Student: Which surface of the sporulation protein YqfC, from Blautia, does this minibinder cover?

The target, possibly a single domain, is: MEKRLNWKDNLVKAAGIPEDLAYGQPVVTVTGHRRAVIQNYRGILLYTSEKLVLRTSHGIVTVCGKDLQILSYCGDEMEITGWIGDIHLG

The starting binder is: SRQALIRAGIRETWQDFYAFMQKTHAESKAGKPIDREKVKARFKSWLAKLEELGGPSFKRTHQKNLPEIIASLGQLNPEFEKILKELQ

Structure prediction before any mutation:
């Protein structure tokens, strides 16, 4: 209601642009401890079996766990498997 | 996956169009005349790319909401609305 960029919000809505894509918001979808899908990341800063650190336009996303593997990635999305213990949004 | 590539394409064409309109607005405020045909062409090309990537639902949305899309760009710069109304 007191936003400075009302024209952008109105355009995004009227043109049907998904919000997370328009604003570059990282989206993390976690299924139990075994699987996560991370959308809208911009780069991989660190990848070990215990830690995955991703750069996004909204800060750093850190996944901590055991036997972490990037199962696949395509576009700005990746699928992670292993045992996920912690996800931090910086 | 194919859906991930479609989403990446939507992000890219949105970012390109947003940057173009912001730059054109800034140049206009600095005294540069707006290239009307370029604005119309980039707008049409942007909507066409979104429709290619997002399919019939995007096309229906744009047909329904064209006045609102144009009006929102007019909120950034009233000359954009004047120019783009020529497409209605």

Tutor: Mostly a helical stretch, where target W7, L11, A14, A15, I17 and L21 form a nonpolar surface, with acidic D20, D76 and E77 to one side. The binder's first and third helices supply most contacts, helped by the second. All structures and outcomes here are computational predictions, and none has been measured in an experiment. Each mutant is compared with the baseline, the best design so far.

Student: What happens with A4→V/S72→F in the binder?

Tutor: By the model, this mutant is much less likely to bind. V4 still meets target C74 and E77, and F72 adds target A14 to serine's partners, N10 and L11. But binder R7 loses its salt bridge to target E77, and binder L5 and I10 lose contacts. The added bulk may disturb the fit.

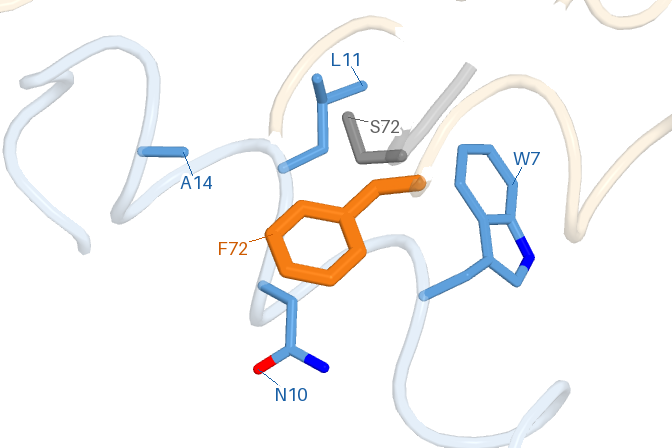
S72→F beside target W7, N10, L11 and A14, with the old side chain gray, the new one orange and target residues blue. Each close-up shows one of several predicted models, with close polar atoms joined by dashes; the text counts only contacts that most of the models share.

Student: And L50→F/Q75→L?

Tutor: Binding is predicted to be less likely. F50, in the second helix, keeps contact with target I17. L75 stays against target W7, but has no amide to continue glutamine's hydrogen bond to target N10, a plausible cost.

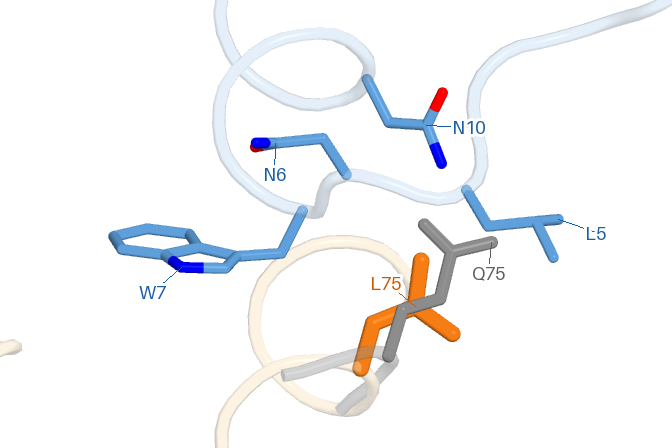
Q75→L with target L5, N6, W7 and N10.

Student: How about L5→I/L76→M?

Tutor: The model finds it less likely to bind. I5 retains target C74 and M76 retains target W7, yet binder Q22 and L73 lose that tryptophan. Even similar nonpolar side chains may shift their neighbours.

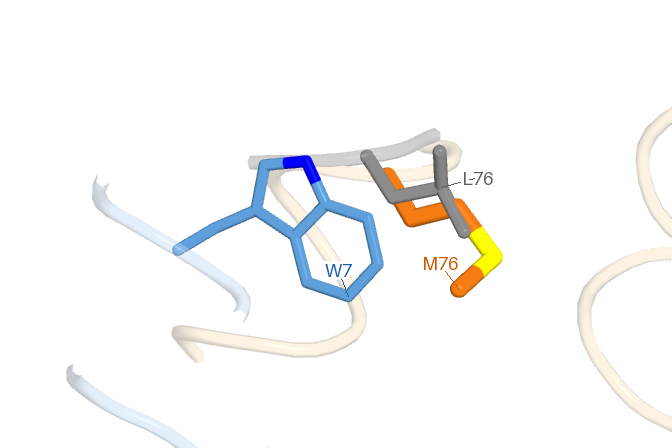
L76→M beside target W7.

Student: What does W46→M/N65→W do?

Tutor: It makes binding less likely, by the model. W46 reaches target L11 and A15 from the second helix, whereas the smaller methionine makes no lasting contact. W65 still touches target A14 but loses asparagine's hydrogen bond to its backbone. Either loss could matter.

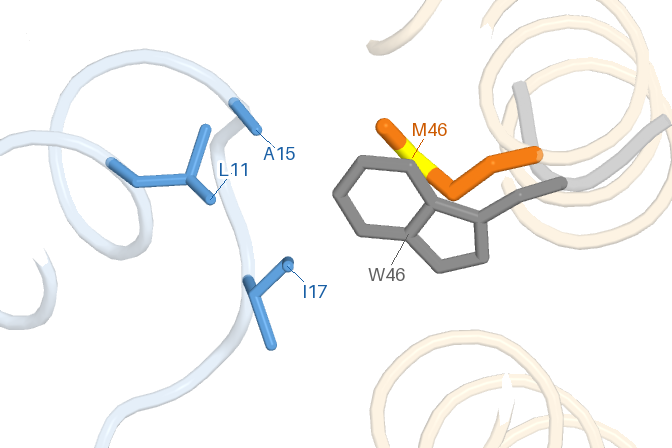
W46→M with target L11, A15 and I17.

Student: And R7→N/E68→N?

Tutor: This one is less likely to bind, the model says. Short, neutral N7 keeps target L21 but gives up arginine's salt bridges to target D20 and E77, and binder A4 and L5 lose their contacts. Binder Y18 gains a hydrogen bond to the backbone of target D76, apparently too little compensation. Position 68 only grazes target A14 either way.

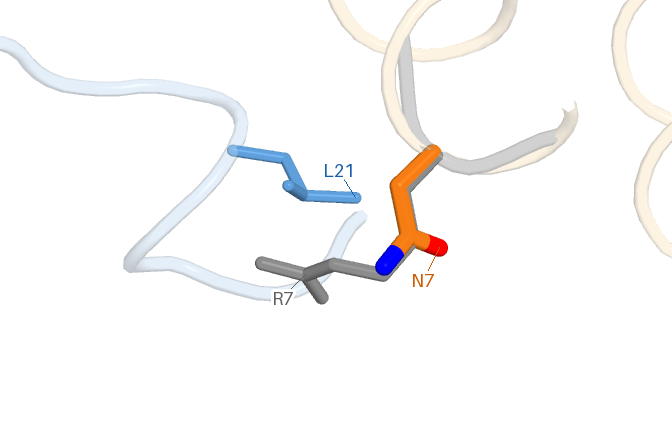
R7→N near target L21, with the old binder laid onto the new pose.

Student: What about A4→S/I69→F?

Tutor: Predicted binding becomes much less likely. Polar S4 hardly reaches target C74 and E77. F69 meets target L11, A14 and A15 as isoleucine does, but binder Q75 loses target W7 and the R7 bridge to target E77 breaks. A rigid ring may sit poorly on that patch.

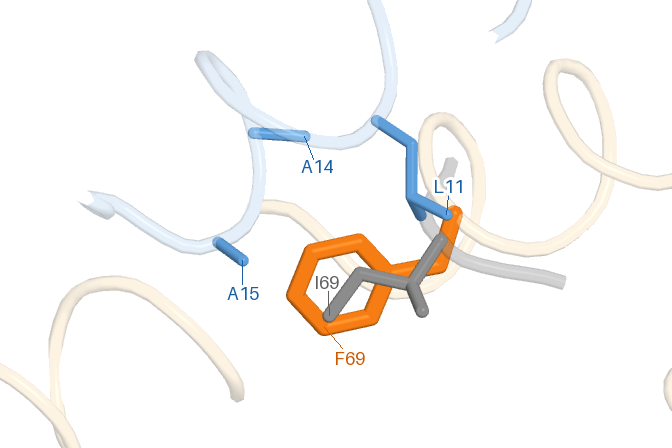
I69→F against target L11, A14 and A15.

Student: How does S1→M/W14→A fare?

Tutor: It is much less likely to bind, by the model. Binder W14 spans target K8, L11, V12, I17 and A22, and hydrogen-bonds to the A22 backbone; alanine merely brushes I17. M1 gains a firmer contact with target C74, and binder F17 and Y18 reach target L11, but these probably cannot replace the large ring.

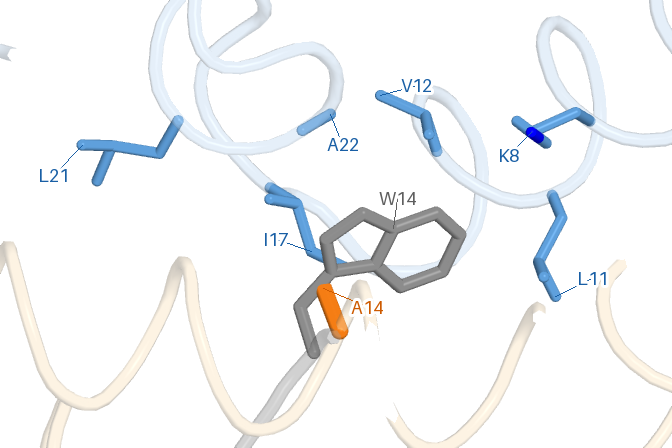
W14→A with target K8, L11, V12, I17, L21 and A22.

Student: And I69→Q/S72→F?

Tutor: The model rates binding as less likely. Q69 keeps isoleucine's partners while putting a polar amide on a nonpolar patch, and F72 again reaches target A14. The binder shifts, and its Q75 loses target W7 and N10.

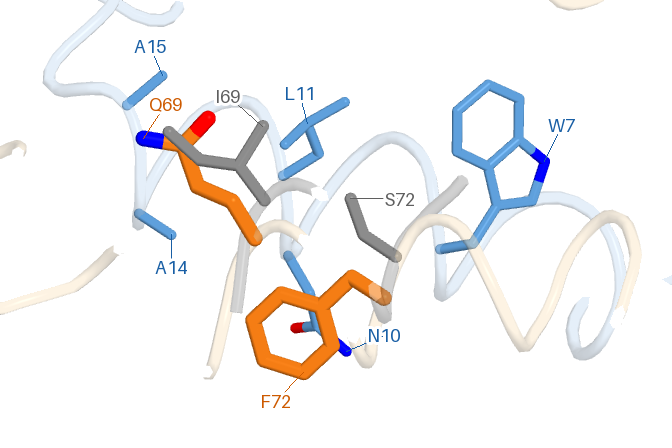
I69→Q/S72→F with target W7, N10, L11, A14 and A15.

Student: What comes of I10→Y/N65→I?

Tutor: A mutant much less likely to bind, which the model cannot place reliably. In the baseline, I10 rests against target I17 and L21, and N65 hydrogen-bonds to the backbone of target A14. Tyrosine may be too large, and isoleucine's side chain cannot make that bond.

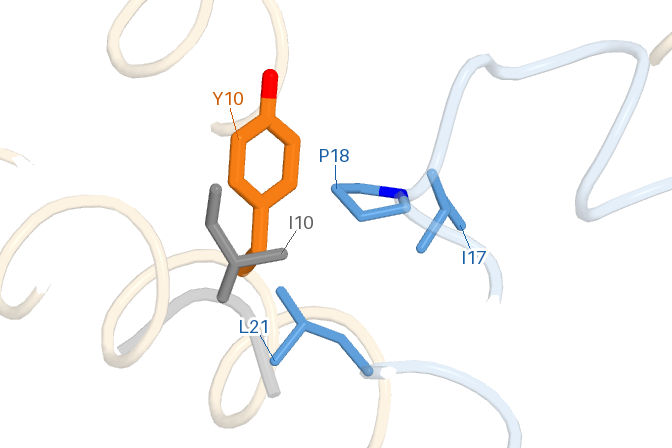
I10→Y near target I17, P18 and L21.

Student: What about R11→K/L73→H?

Tutor: By the model, binding is far less likely. K11 preserves arginine's contact with target L21 and its salt bridge to target D76. H73 keeps target L11 but loses target W7, and the binder changes position. That casts suspicion on the more polar histidine, without isolating it.

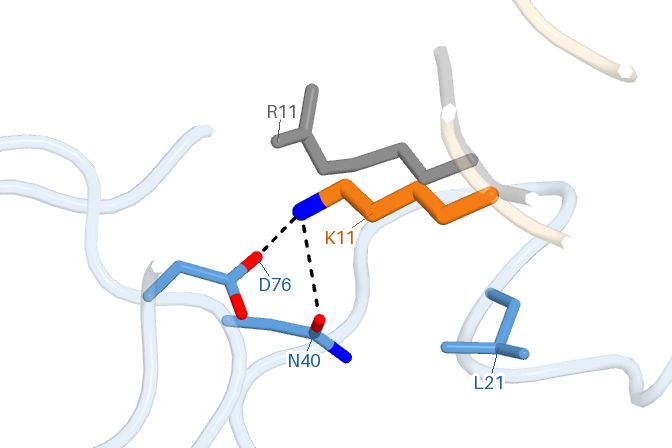
R11→K with target L21, N40 and D76.

Student: And I69→F/S72→A?

Tutor: This pair is predicted to be much less likely to bind. Both third-helix positions keep their partners, yet in the first helix R7, I10 and R11 lose target E77, I17 and L21, respectively. The local contacts don't explain it, though F69 has now appeared in another poor mutant.

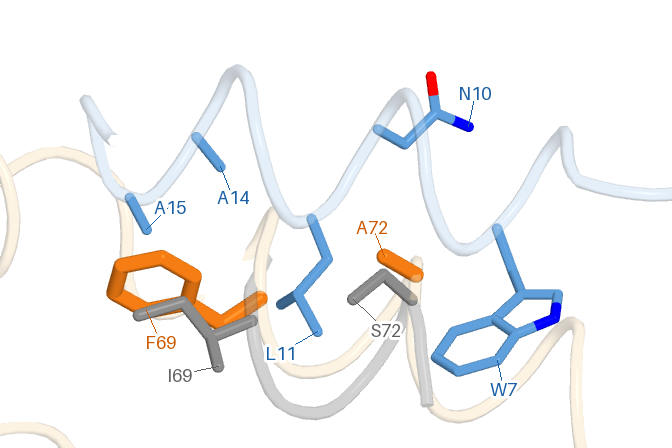
I69→F/S72→A with target W7, N10, L11, A14 and A15.

Student: How about R11→N/I69→L?

Tutor: The model makes it much less likely to bind. Neutral N11 loses the salt bridge to target D76, L69 loses target L11, and binder A4 and L5 come away. Leucine branches differently from isoleucine, so shape may matter alongside charge.

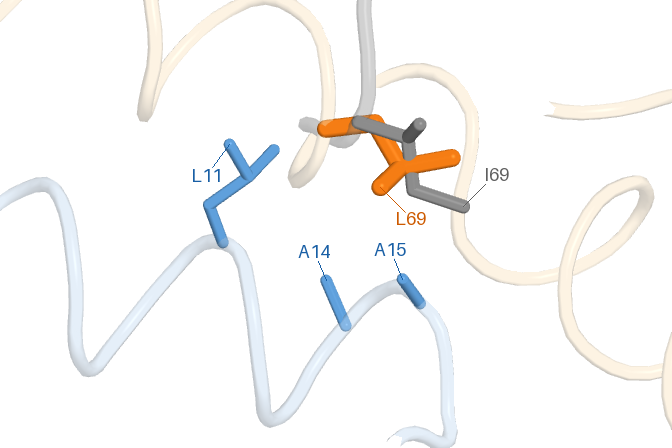
I69→L with target L11, A14 and A15.

Student: What happens with A8→L/S72→A?

Tutor: It is more likely to bind, by the model, and becomes the baseline. L8, in the first helix, lightly brushes target D76 as well as G75. A72 keeps target N10 and L11. Contacts change too little to explain the gain, though both new residues favor helices, and alanine may suit target L11 better than a hydroxyl does. Neither earns the credit alone.

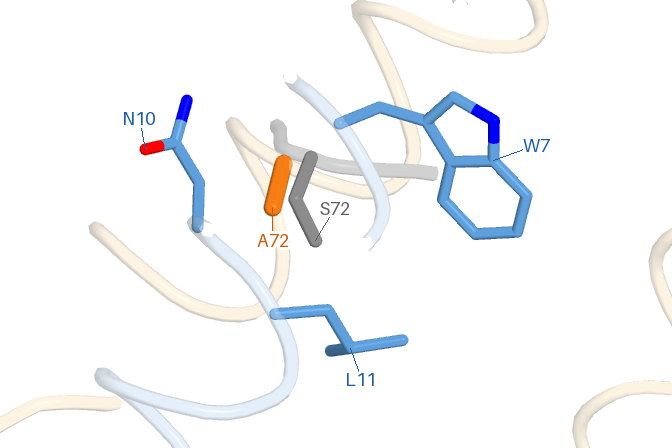
S72→A beside target W7, N10 and L11.

Student: From that baseline, what does R11→I/L76→V do?

Tutor: Binding becomes much less likely in the prediction. I11 keeps target L21 and removes a positive charge near target R42, but sacrifices the bridge to target D76. V76 still touches target W7. Binder A4 and L5 detach, as they do with N11, suggesting that the bridge steadies this end.

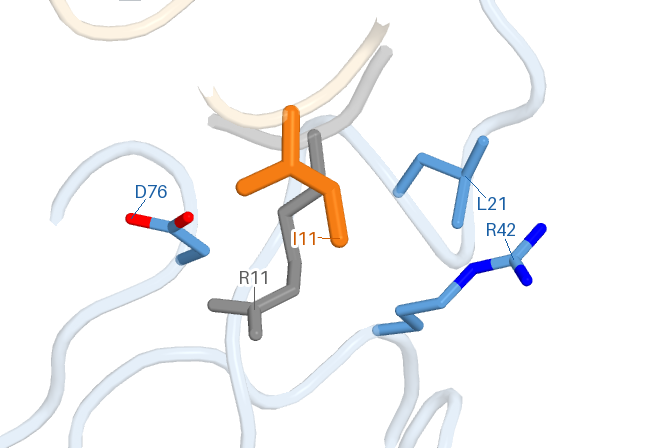
R11→I with target L21, R42 and D76.

Student: And A4→M/F58→P?

Tutor: Much less likely to bind, according to the model. M4 keeps target C74 and E77, while binder L5 loses C74 and binder R7 loses E77. Proline gives up phenylalanine's contact with target G16 and may also distort the third helix.

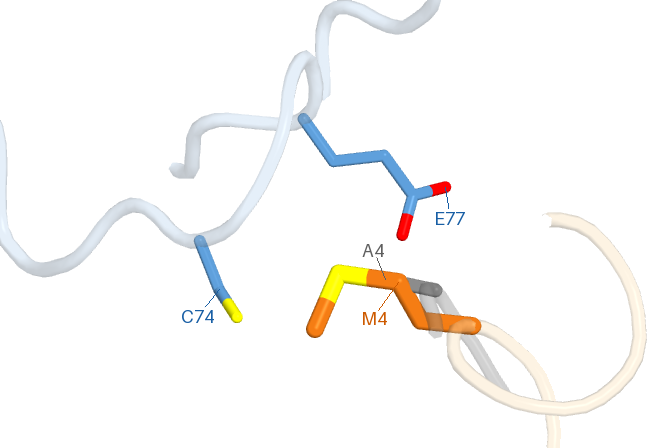
A4→M beside target C74 and E77.

Student: What about W14→V/A72→Y?

Tutor: The model judges binding far less likely and finds no dependable arrangement. Valine probably cannot cover tryptophan's broad patch, from target K8 to A22, while tyrosine may crowd target N10 and L11, where alanine sits.

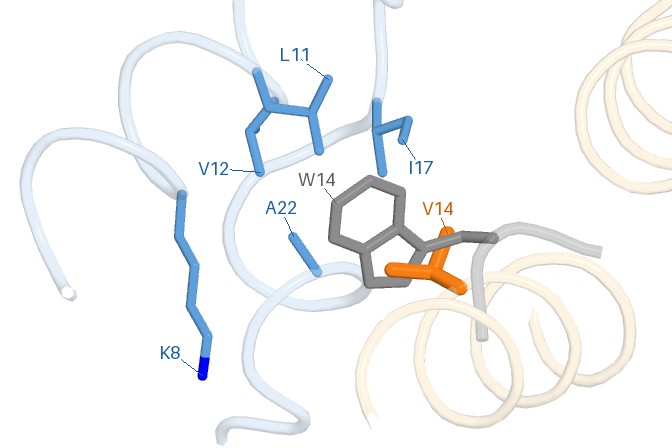
W14→V with target K8, L11, V12, I17 and A22.

Student: How does R11→K/Y18→F fare?

Tutor: This mutant is more likely to bind, by the model, so it is the new baseline. K11 keeps target L21 and the D76 bridge, adds a hydrogen bond to target N40, and no longer puts its charge close to target R42. F18 holds target W7 and K8 without tyrosine's hydroxyl. Either could help, and the result suggests that H73 was the trouble in the earlier lysine mutant.

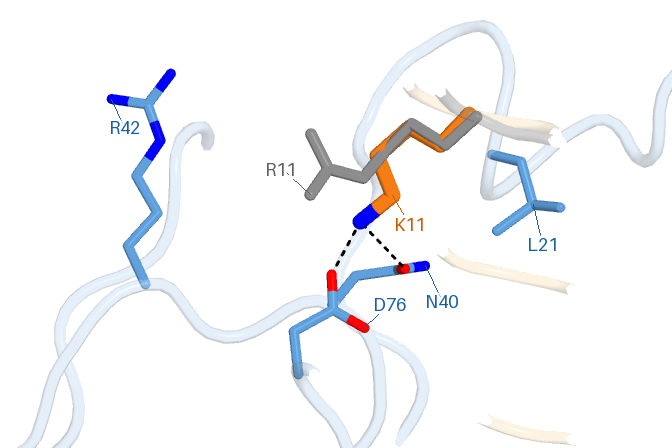
R11→K with target L21, N40, R42 and D76.

Student: And I10→W/A72→M?

Tutor: It is predicted to be much less likely to bind, with no trustworthy placement. Both replacements add bulk, one where isoleucine meets target I17 and L21, the other where alanine meets target N10 and L11. Crowding is a reasonable guess.

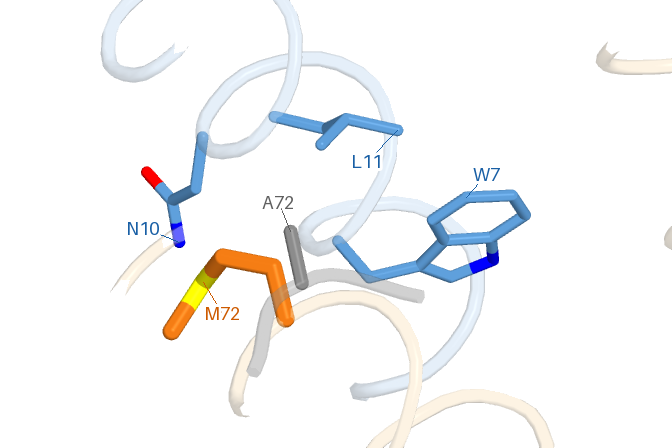
A72→M near target W7, N10 and L11.

Student: What about I10→Q/Q22→M?

Tutor: By the model, it is far less likely to bind. Polar Q10 loses target I17 and only skims L21. M22 keeps target W7, which binder L73 loses, while binder W46 picks up target I17. Alongside the aromatic replacements, this suggests position 10 needs both moderate size and nonpolar character.

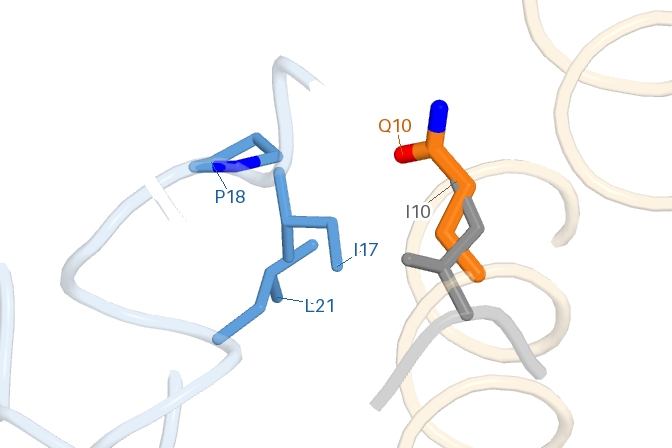
I10→Q with target I17, P18 and L21.

Student: Which design comes out best overall?

Tutor: The one carrying A8→L/R11→K/Y18→F/S72→A. The model finds it more likely to bind than the start and is confident of its interface.

Its sequence is: SRQALIRLGIKETWQDFFAFMQKTHAESKAGKPIDREKVKARFKSWLAKLEELGGPSFKRTHQKNLPEIIAALGQLNPEFEKILKELQ

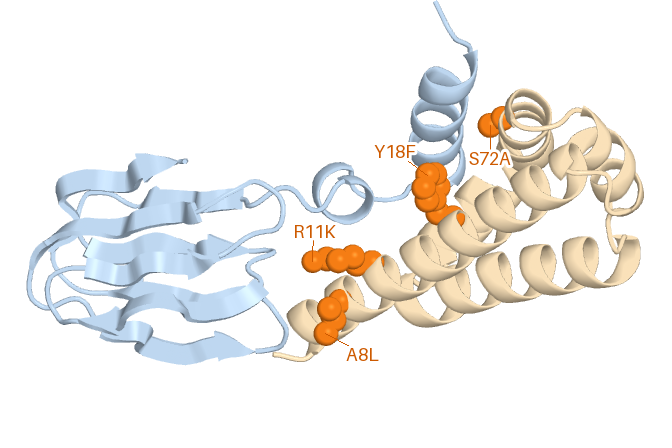
The final complex, with the target pale blue, the binder pale orange and side chains that differ from the start as orange spheres.

Student: So what does this target want from a binder?

Tutor: Replacements come in pairs, so individual preferences are inferences. The predictions favor a closely fitted nonpolar core: binder W14 across target K8, L11, V12, I17 and A22, I10 against target I17 and L21, and I69 and W46 over target L11 and A15. Around target W7, they favor binder F18, L73 and L76.

At the edges, they favor positive side chains, with binder R7 facing target D20 and E77 and K11 facing target D76 and N40. Binder amides N65 and Q75 supply hydrogen bonds to the target's A14 backbone and N10. Alanine suits binder positions 4 and 72. The predictions argue against bulk at those small sites, aromatic or polar replacements at 10 and 69, shrinking either interface tryptophan, and removing the charge at 7 or 11.